The target is a YcfA family protein: MGGKRLPAVRPREVIRALERNGFVIRRQTGSHVQLYHRTDPKRFVTVPYHNKDLNIKTLRSIIARAGWTIEEFLEVL

Starting antibody Fv, numbered sequentially along each chain: VH: EVQLLESGGGLVQPGGSLRLSCAASGFTFSSNEMSWVRQAPGKGLEWVSSISLKGTTTYYADSVKGRFTISRDNSKNTLYLQMNSLRAEDTAVYYCARMYEGIFLKPDEEDVWGQGTTVTVSS VL: QAVLTQPASLSASPGASASLTCTLRSGINVGLYIIYWYQQKPGSPPQYLLRYVSDAIKQQGSGVPSRFSGSKDASANAGILLISGLQSEDEADYYCMIVDGPDIVFGGGTKLTVL

Here is the predicted structure of the unmutated complex.
């Protein structure tokens, strides 16, 4: 489990992975997009929306909020 | 080419049952949520049911809950709708659809609809 | 009250513009939803047109002419499909749709007639 590296990932790629896994965009506030799980709205994720690779710390936070391990995220990417 | 082919429609009495099938080809079926949408003669579109890519989560319109069961067999690239306790208001063309429910789709992930199969519930 | 309300019909002249509305019921806010649009011609299944969240976040269907565009009118709590430069082949039924929790919800559809 440990030791896997995260690839460089852009906001739209992470949002697409979330959308394929039950999350739906519910709000855009400035430069951020908020997604909520269709049947469990306590599961929500905020993604900075821009055209650059996500900062690794930000990406790890998004993965954790989605309820994924890094391995699960790599499978859905 | 991406195709969805529905079958199993027909004439059935009220209270009867039918099982619809949808054969999928030209895309990775197991990576896609699938849906059934119906359209009564001369009426609009009505969503019926959806199923997650692994089949572990199912969603139903209130009008069919408890009577219809959606399922999938990813090894056969086939979507199913078991329809029980049919009523006259279930008369419709039933479409199988791959509907992407987000905004950031790849070009080959756009919505795909079959041609439909007709279910007529009449005595 | 229906979740999505569309006028039953709309007529417009060739070359003009048509503005098709999709009004969300009170209690839900258009700003919080992706508004999906579909076209359906007689005897055919629906065809995807476009989906819209904001001017920065939207998707046009492949092969859908740029004269089709989406927007939102927050004061009317409505999604809008604008068809400019109307052509005879634009005569069809148009449906809006949203994903509302576990449900997919369609509007009742608008029959567009190009006179």
């Amino acid at each position: 489990m440990g030791g896997k590296r995260l690839p460089a990932v852009r906001p739209r790629e992470v949002i697409r992975a979330l959308e394929r896994n039950g999350f739906v965009i519910r709000r855009q506030t400035g430069s951020h997009v908020q997604l909520y799980h269709r049947t469990d709205p306590k599961r929500f994720v905020t993604v900075p929306y821009h055209n650059k690779d996500l900062n690794i710390k930000t990406l790890r936070s998004i993965i954790a909020r989605a309820g994924w391990t890094i391995e699960e995220f790599l499978e859905v990417l | 080419e991406v195709q969805l082919l529905e079958s199993g429609g027909g004439l059935v009495q009220p209270g009867g049952s039918l099982r619809l099938s949808c054969a999928a080809s030209g895309f990775t079926f197991s990576s896609n949520e699938m849906s059934w949408v119906r359209q009564a003669p001369g009426k609009g579109l009505e969503w019926v049911s959806s199923i997650s890519l692994k089949g572990t989560t199912t969603y139903y319109a209130d009008s069919v809950k408890g009577r219809f069961t959606i399922s999938r067999d990813n090894s056969k690239n086939t979507l199913y709708l078991q329809m029980n306790s049919l009523r006259a208001e279930d008369t419709a063309v039933y479409y199988c659809a791959r509907m992407y429910e987000g905004i950031f789709l790849k070009p080959d992930e756009e919505d795909v609809w079959g041609q439909g199969t007709t279910v007529t519930v009449s005595s | 009250q229906a979740v999505l309300t569309q006028p039953a019909s709309l007529s417009a002249s060739p070359g003009a513009s048509a503005s098709l509305t999709c009004t969300l019921r009170s209690g839900i806010n258009v700003g919080l939803y992706i508004i999906y649009w579909y076209q359906q011609k007689p005897g055919s299944p629906p065809q995807y047109l476009l989906r819209y969240v904001s001017d920065a976040i939207k998707q046009q269907g492949s092969g859908v002419p740029s004269r089709f565009s989406g927007s939102k009118d927050a004061s009317a709590n409505a999604g809008i499909l604008l068809i400019s430069g109307l052509q005879s082949e634009d005569e069809a039924d148009y449906y809006c749709m949203i994903v509302d929790g576990p449900d997919i919800v369609f509007g009742g559809g608008t029959k567009l007639t190009v006179l």

All structures and binding outcomes here were computed, not measured in an experiment.

The first mutant combined light-chain L32N and V53F, and its predicted binding outlook was strongly positive relative to the starting design. In CDR-L2, V53 had only grazed target I25, whereas F53 lay against the strand residues I25, R26 and R27. In CDR-L1, N32 gave up leucine's packing on target R26 and R27, and heavy-chain I103 also slipped off target I25. An aromatic ring covering the strand plausibly outweighed those losses, though neither swap was tested alone. This mutant became the reference.

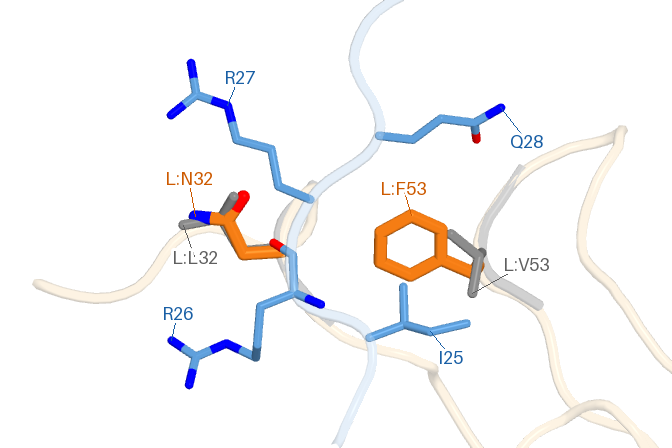
Light-chain V53F and L32N beside target I25, R26, R27 and Q28, with old side chains gray, new ones orange and target residues blue. In every panel, a dashed line is a polar contact in that particular model; the discussion ignores those that don't recur across predictions.

With heavy-chain K106W and light-chain P102E included, the binder was expected to fall far short of the reference. W106 in CDR-H3 rested on target R16 as lysine had, without the like charge. E102 in CDR-L3 kept the backbone hydrogen bond to target R38 and added contact with T39. These contacts did not explain the drop, and neither swap was kept.

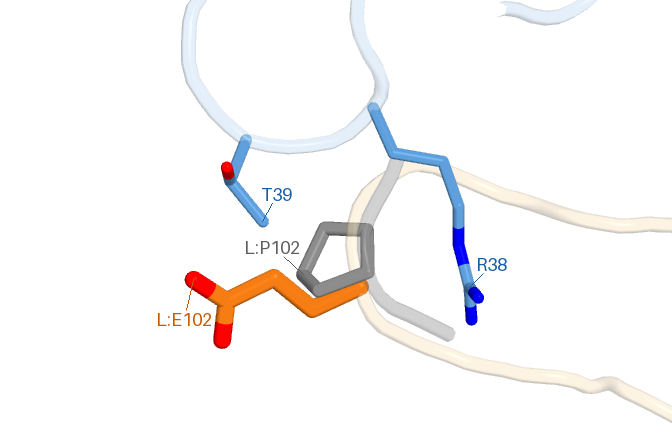
Light-chain P102E with target R38 and T39.

Given heavy-chain Y59G and light-chain S54R, the binder was predicted to bind worse than the reference. Glycine removed the CDR-H2 ring that had leaned on the target's loop residues R38 and T39. In CDR-L2, R54 still touched target Q28 but lacked serine's hydrogen bond to it. Either loss could have mattered, and the reference stood.

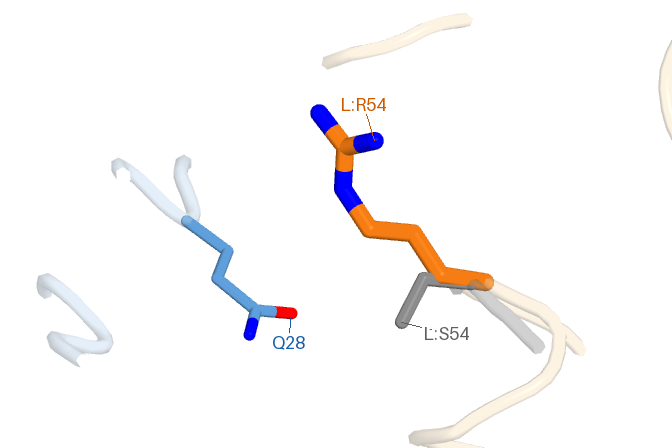
Light-chain S54R with target Q28.

The heavy-chain G102Y mutant engaged the target far less strongly than the reference in the prediction. G102 in CDR-H3 had only brushed target E19, but with tyrosine there the complex could not be placed reliably. The loop may have needed glycine's small size or backbone freedom, so a residue with little contact was not necessarily free to change. Glycine stayed.

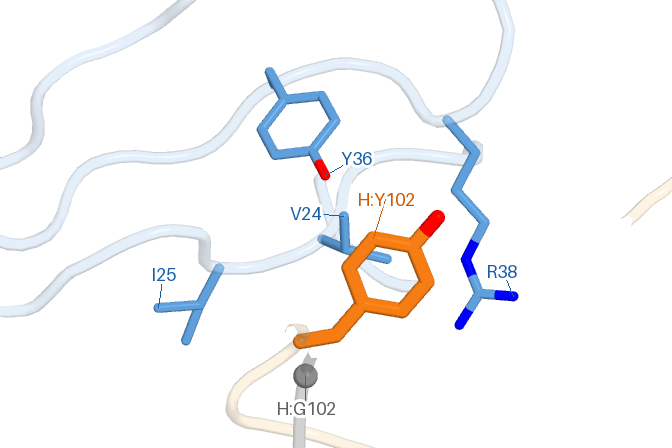
Heavy-chain G102Y, with the old binder laid onto the new pose, near target V24, I25, Y36 and R38.

Against the reference, the mutant carrying heavy-chain E109Y and light-chain G101Y lost heavily on predicted affinity. E109 in CDR-H3 had formed salt bridges with target R16 and R20, and the backbone of G101 in CDR-L3 had hydrogen-bonded to target R38. Losing the acid was a plausible cause, but the mutant had no trustworthy pose to inspect. It was set aside.

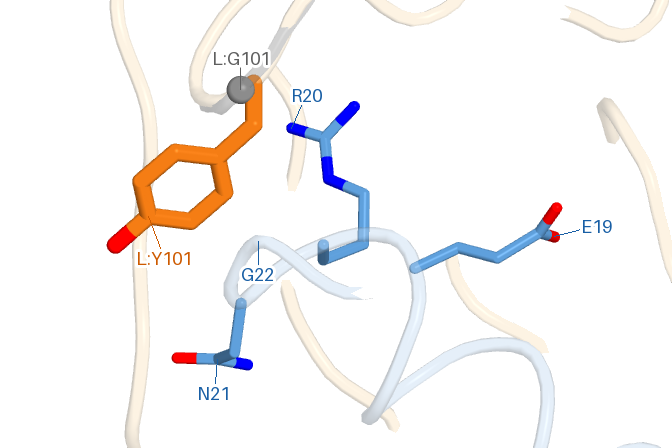
Light-chain G101Y, with the old binder laid onto the new pose, near target E19, R20, N21 and G22.

For heavy-chain K106N alone, the computed binding outlook was positive. Lysine had held a positive charge close to target R16, while neutral asparagine kept the packing without it. Heavy-chain Y100 and F104 also gained contact with target E19. Relief of repulsion was the likely reason, although removing the charge had not been enough when tryptophan came with light-chain P102E. K106N joined the reference.

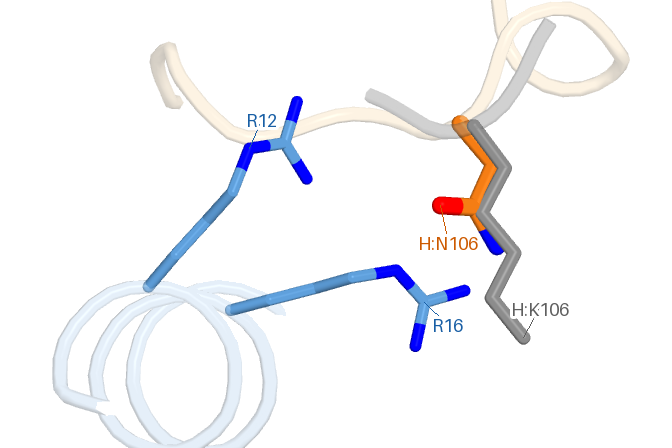
Heavy-chain K106N with target R12 and R16.

As long as it carried heavy-chain E109Y, now on its own, the binder was predicted to underperform the reference by a wide margin. The salt bridges to target R16 and R20 gave way to a glancing touch on R16. Heavy-chain Y100 and F104 also lost their packing on target E19, and light-chain F53 came off target Q28. This pointed to a need for negative charge facing those helix arginines, and E109 was retained.

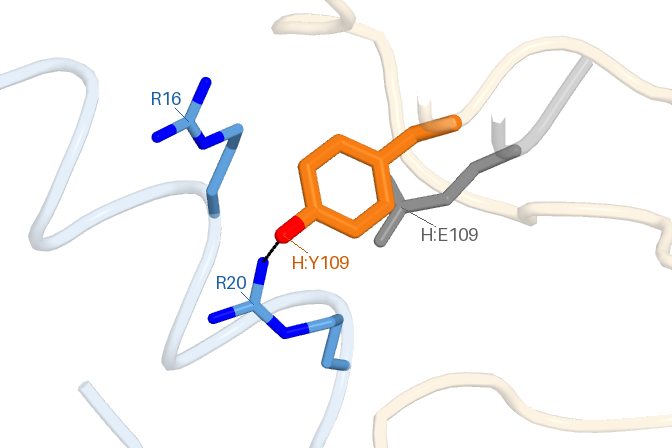
Heavy-chain E109Y with target R16 and R20.

When given heavy-chain N106E and E109D, the binder was expected to bind worse than the reference. E106 lay against target R16 without forming a salt bridge, and D109 paired with R16 but no longer with R20. Heavy-chain F104 lost contact with target R16, as did light-chain F53 with target Q28. Aspartate may have been too short to span the arginines, though its effect could not be separated from that of N106E. Both swaps were dropped.

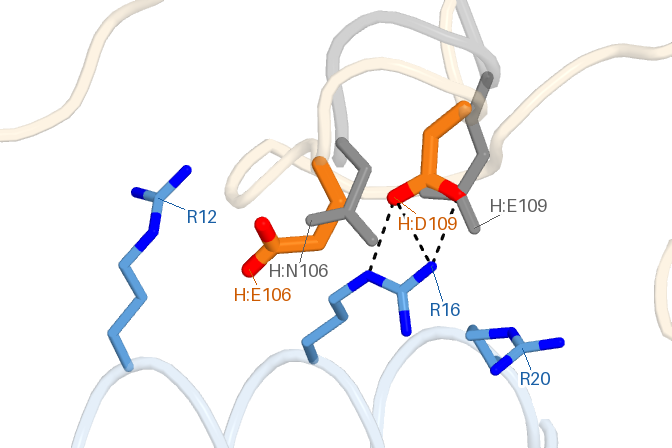
Heavy-chain E109D and N106E with target R12, R16 and R20.

A mutant with heavy-chain F104L plus light-chain G101L and P102Y was modelled as engaging the target much less strongly than the reference. In CDR-H3, L104 kept the backbone hydrogen bond to target E19 and the packing on R12, I15 and Y49, but lacked the ring's packing on R16, E19 and I25. In CDR-L3, the backbone hydrogen bonds to target R38 disappeared, leaving L101 skimming target R26 and R38, and Y102 resting on target T39. With separate patches disturbed together, no single swap could be blamed, and none was kept.

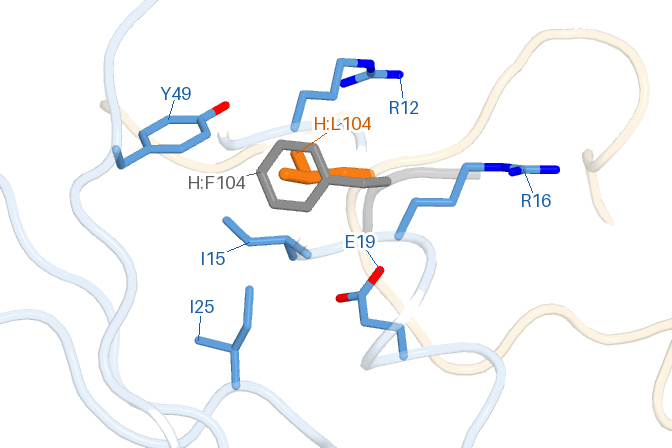
Heavy-chain F104L with target R12, I15, R16, E19, I25 and Y49.

Set against the reference, heavy-chain Y59W with light-chain I57V and I104V lost badly on computed affinity. Heavy-chain Y59 had covered target R38 and T39. On the light chain, I57 had sat against target Q28 and Y49, and I104 had just reached target R38. The swaps were chemically conservative, yet no dependable pose emerged to show what had gone amiss. The reference was unchanged.

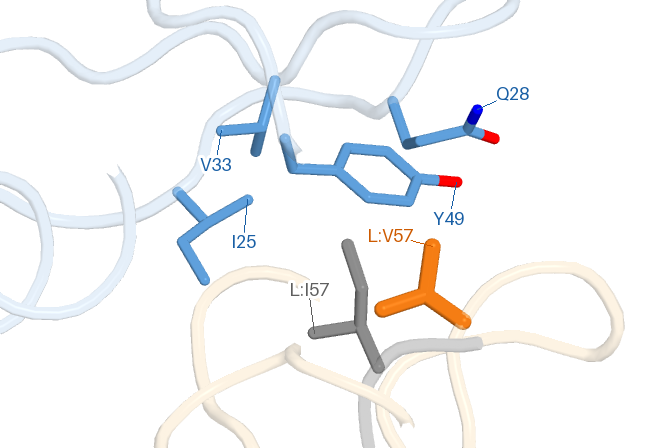
Light-chain I57V with target I25, Q28, V33 and Y49.

The predicted outlook for light-chain F53E, S54H and I57W, all in CDR-L2, was strongly negative. F53 had covered target I25 through Q28, S54 had hydrogen-bonded to Q28, and I57 had touched Q28 and Y49. The new pose was too uncertain to read. A charge replacing the ring, or extra bulk nearby, might have spoiled the fit against the strand. These swaps were not carried forward.

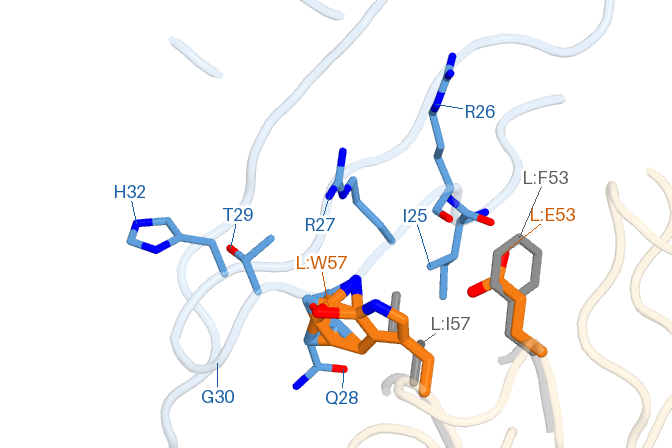
Light-chain I57W and F53E, with the old binder laid onto the new pose, near target I25 through G30 and H32.

With light-chain N32D, F53E and V99W in place, the binder was expected to trail far behind the reference. N32 had by then been resting on target R26, F53 on the surrounding strand, and V99 in CDR-L3 on target R38. Acids might have seemed suited to the strand's arginines, but no reliable complex was obtained and the mutant was discarded. F53E was a suspect, being shared with the previous mutant, though it was never isolated.

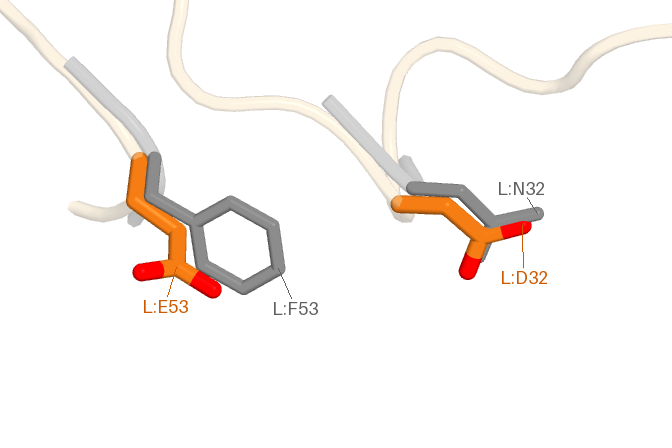
Light-chain F53E and N32D, with the old binder laid onto the new pose and no target residue close enough to draw.

Given heavy-chain E101L and L105A along with light-chain I57L, the binder was predicted to bind better than the reference. Light-chain L57 kept contact with target Q28 and Y49 and also reached V33. In CDR-H3, L101 traded a salt bridge with target R38 for faint contact with E19, F23 and R38, while A105 grazed target R12 as leucine had. Heavy-chain F104 lost packing on target E19 and I25. A better hydrophobic fit at target V33 may have helped, but the contacts did not fully account for the gain. All three swaps entered the reference.

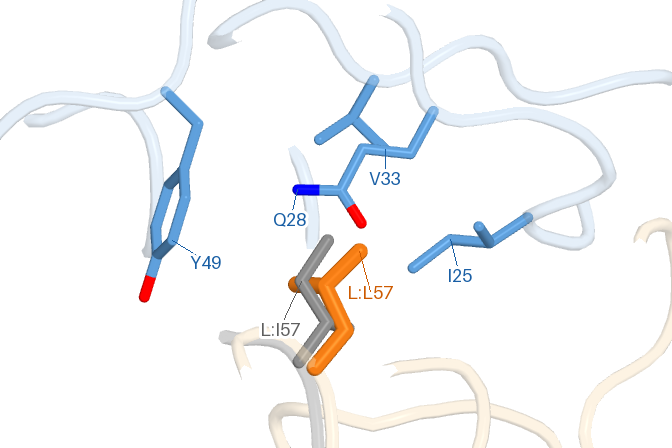
Light-chain I57L with target I25, Q28, V33 and Y49.

The heavy-chain F104R mutant was computed to engage the target far more weakly than the reference. Phenylalanine had nestled among target R12, I15, R16 and Y49, with its backbone hydrogen-bonded to E19. Arginine made no lasting contact, and heavy-chain Y100 lost its packing on target E19 and R20. A positive side chain probably suited neither the nonpolar surface nor the flanking arginines, and F104 stayed.

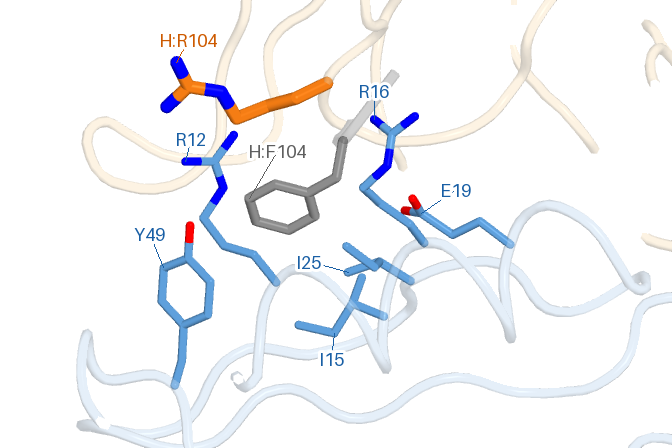
Heavy-chain F104R with target R12, I15, R16, E19, I25 and Y49.

Against the reference, heavy-chain A105Y with light-chain N32W and I34F lost by a large margin on predicted affinity. Y105 found no steady partner, where alanine had grazed target R12. In CDR-L1, W32 replaced a backbone hydrogen bond to target R26 with packing, and F34 pressed more fully on target I25. Heavy-chain L53 and I103 gained packing on the target helix, but the hydrogen bonds from heavy-chain S31 to target R20 and heavy-chain Y100 to target E19 were lost. The added packing apparently did not make up for them, and the swaps were left out.

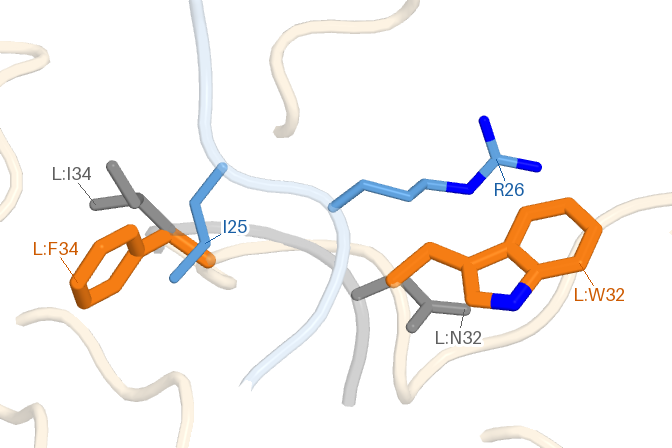
Light-chain N32W and I34F with target I25 and R26.

The best design overall carried heavy-chain E101L, L105A and K106N with light-chain L32N, V53F and I57L. Its modelled interface was confident, and it was predicted to bind far better than the start.

Its sequence: VH: EVQLLESGGGLVQPGGSLRLSCAASGFTFSSNEMSWVRQAPGKGLEWVSSISLKGTTTYYADSVKGRFTISRDNSKNTLYLQMNSLRAEDTAVYYCARMYLGIFANPDEEDVWGQGTTVTVSS VL: QAVLTQPASLSASPGASASLTCTLRSGINVGNYIIYWYQQKPGSPPQYLLRYFSDALKQQGSGVPSRFSGSKDASANAGILLISGLQSEDEADYYCMIVDGPDIVFGGGTKLTVL

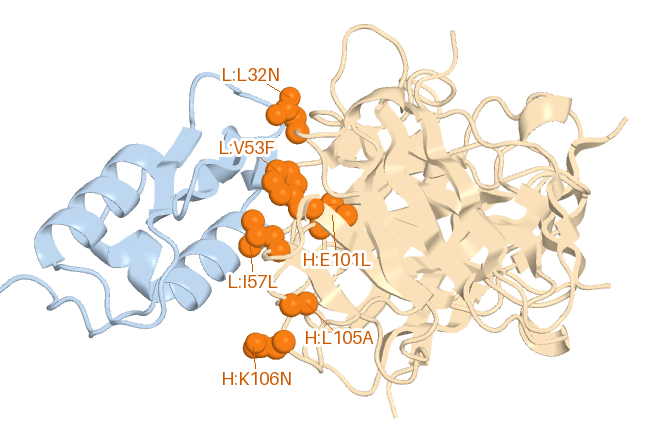
The whole final complex, with the target pale blue, the binder pale orange and side chains that differ from the start as orange spheres.

At the target's arginine-rich helix, the predictions favored a phenylalanine at heavy-chain 104, a glutamate at 109 reaching target R16 and R20, a modest neutral residue such as asparagine at 106, and glycine at 102. Single swaps supported each of these choices, making them the firmest lessons. Heavy-chain S31, Y100, I103 and F104 supplied the hydrogen bonds to target E19 and R20.

Elsewhere the evidence came from combined swaps and was less certain. Along the target's I25 to Q28 strand, the predictions favored an aromatic ring at light-chain 53, leucine at 57, and small polar residues at 32 and 54. Around target R38, the best design retained the acid of heavy-chain E33, the ring of heavy-chain Y59, and the backbone hydrogen bonds of light-chain G101 and P102. The things to avoid, by these predictions, were positive charge near target R16, loss of the glutamate at heavy-chain 109, bulky replacements for the CDR3 glycines, and probably an acid in place of the ring at light-chain 53.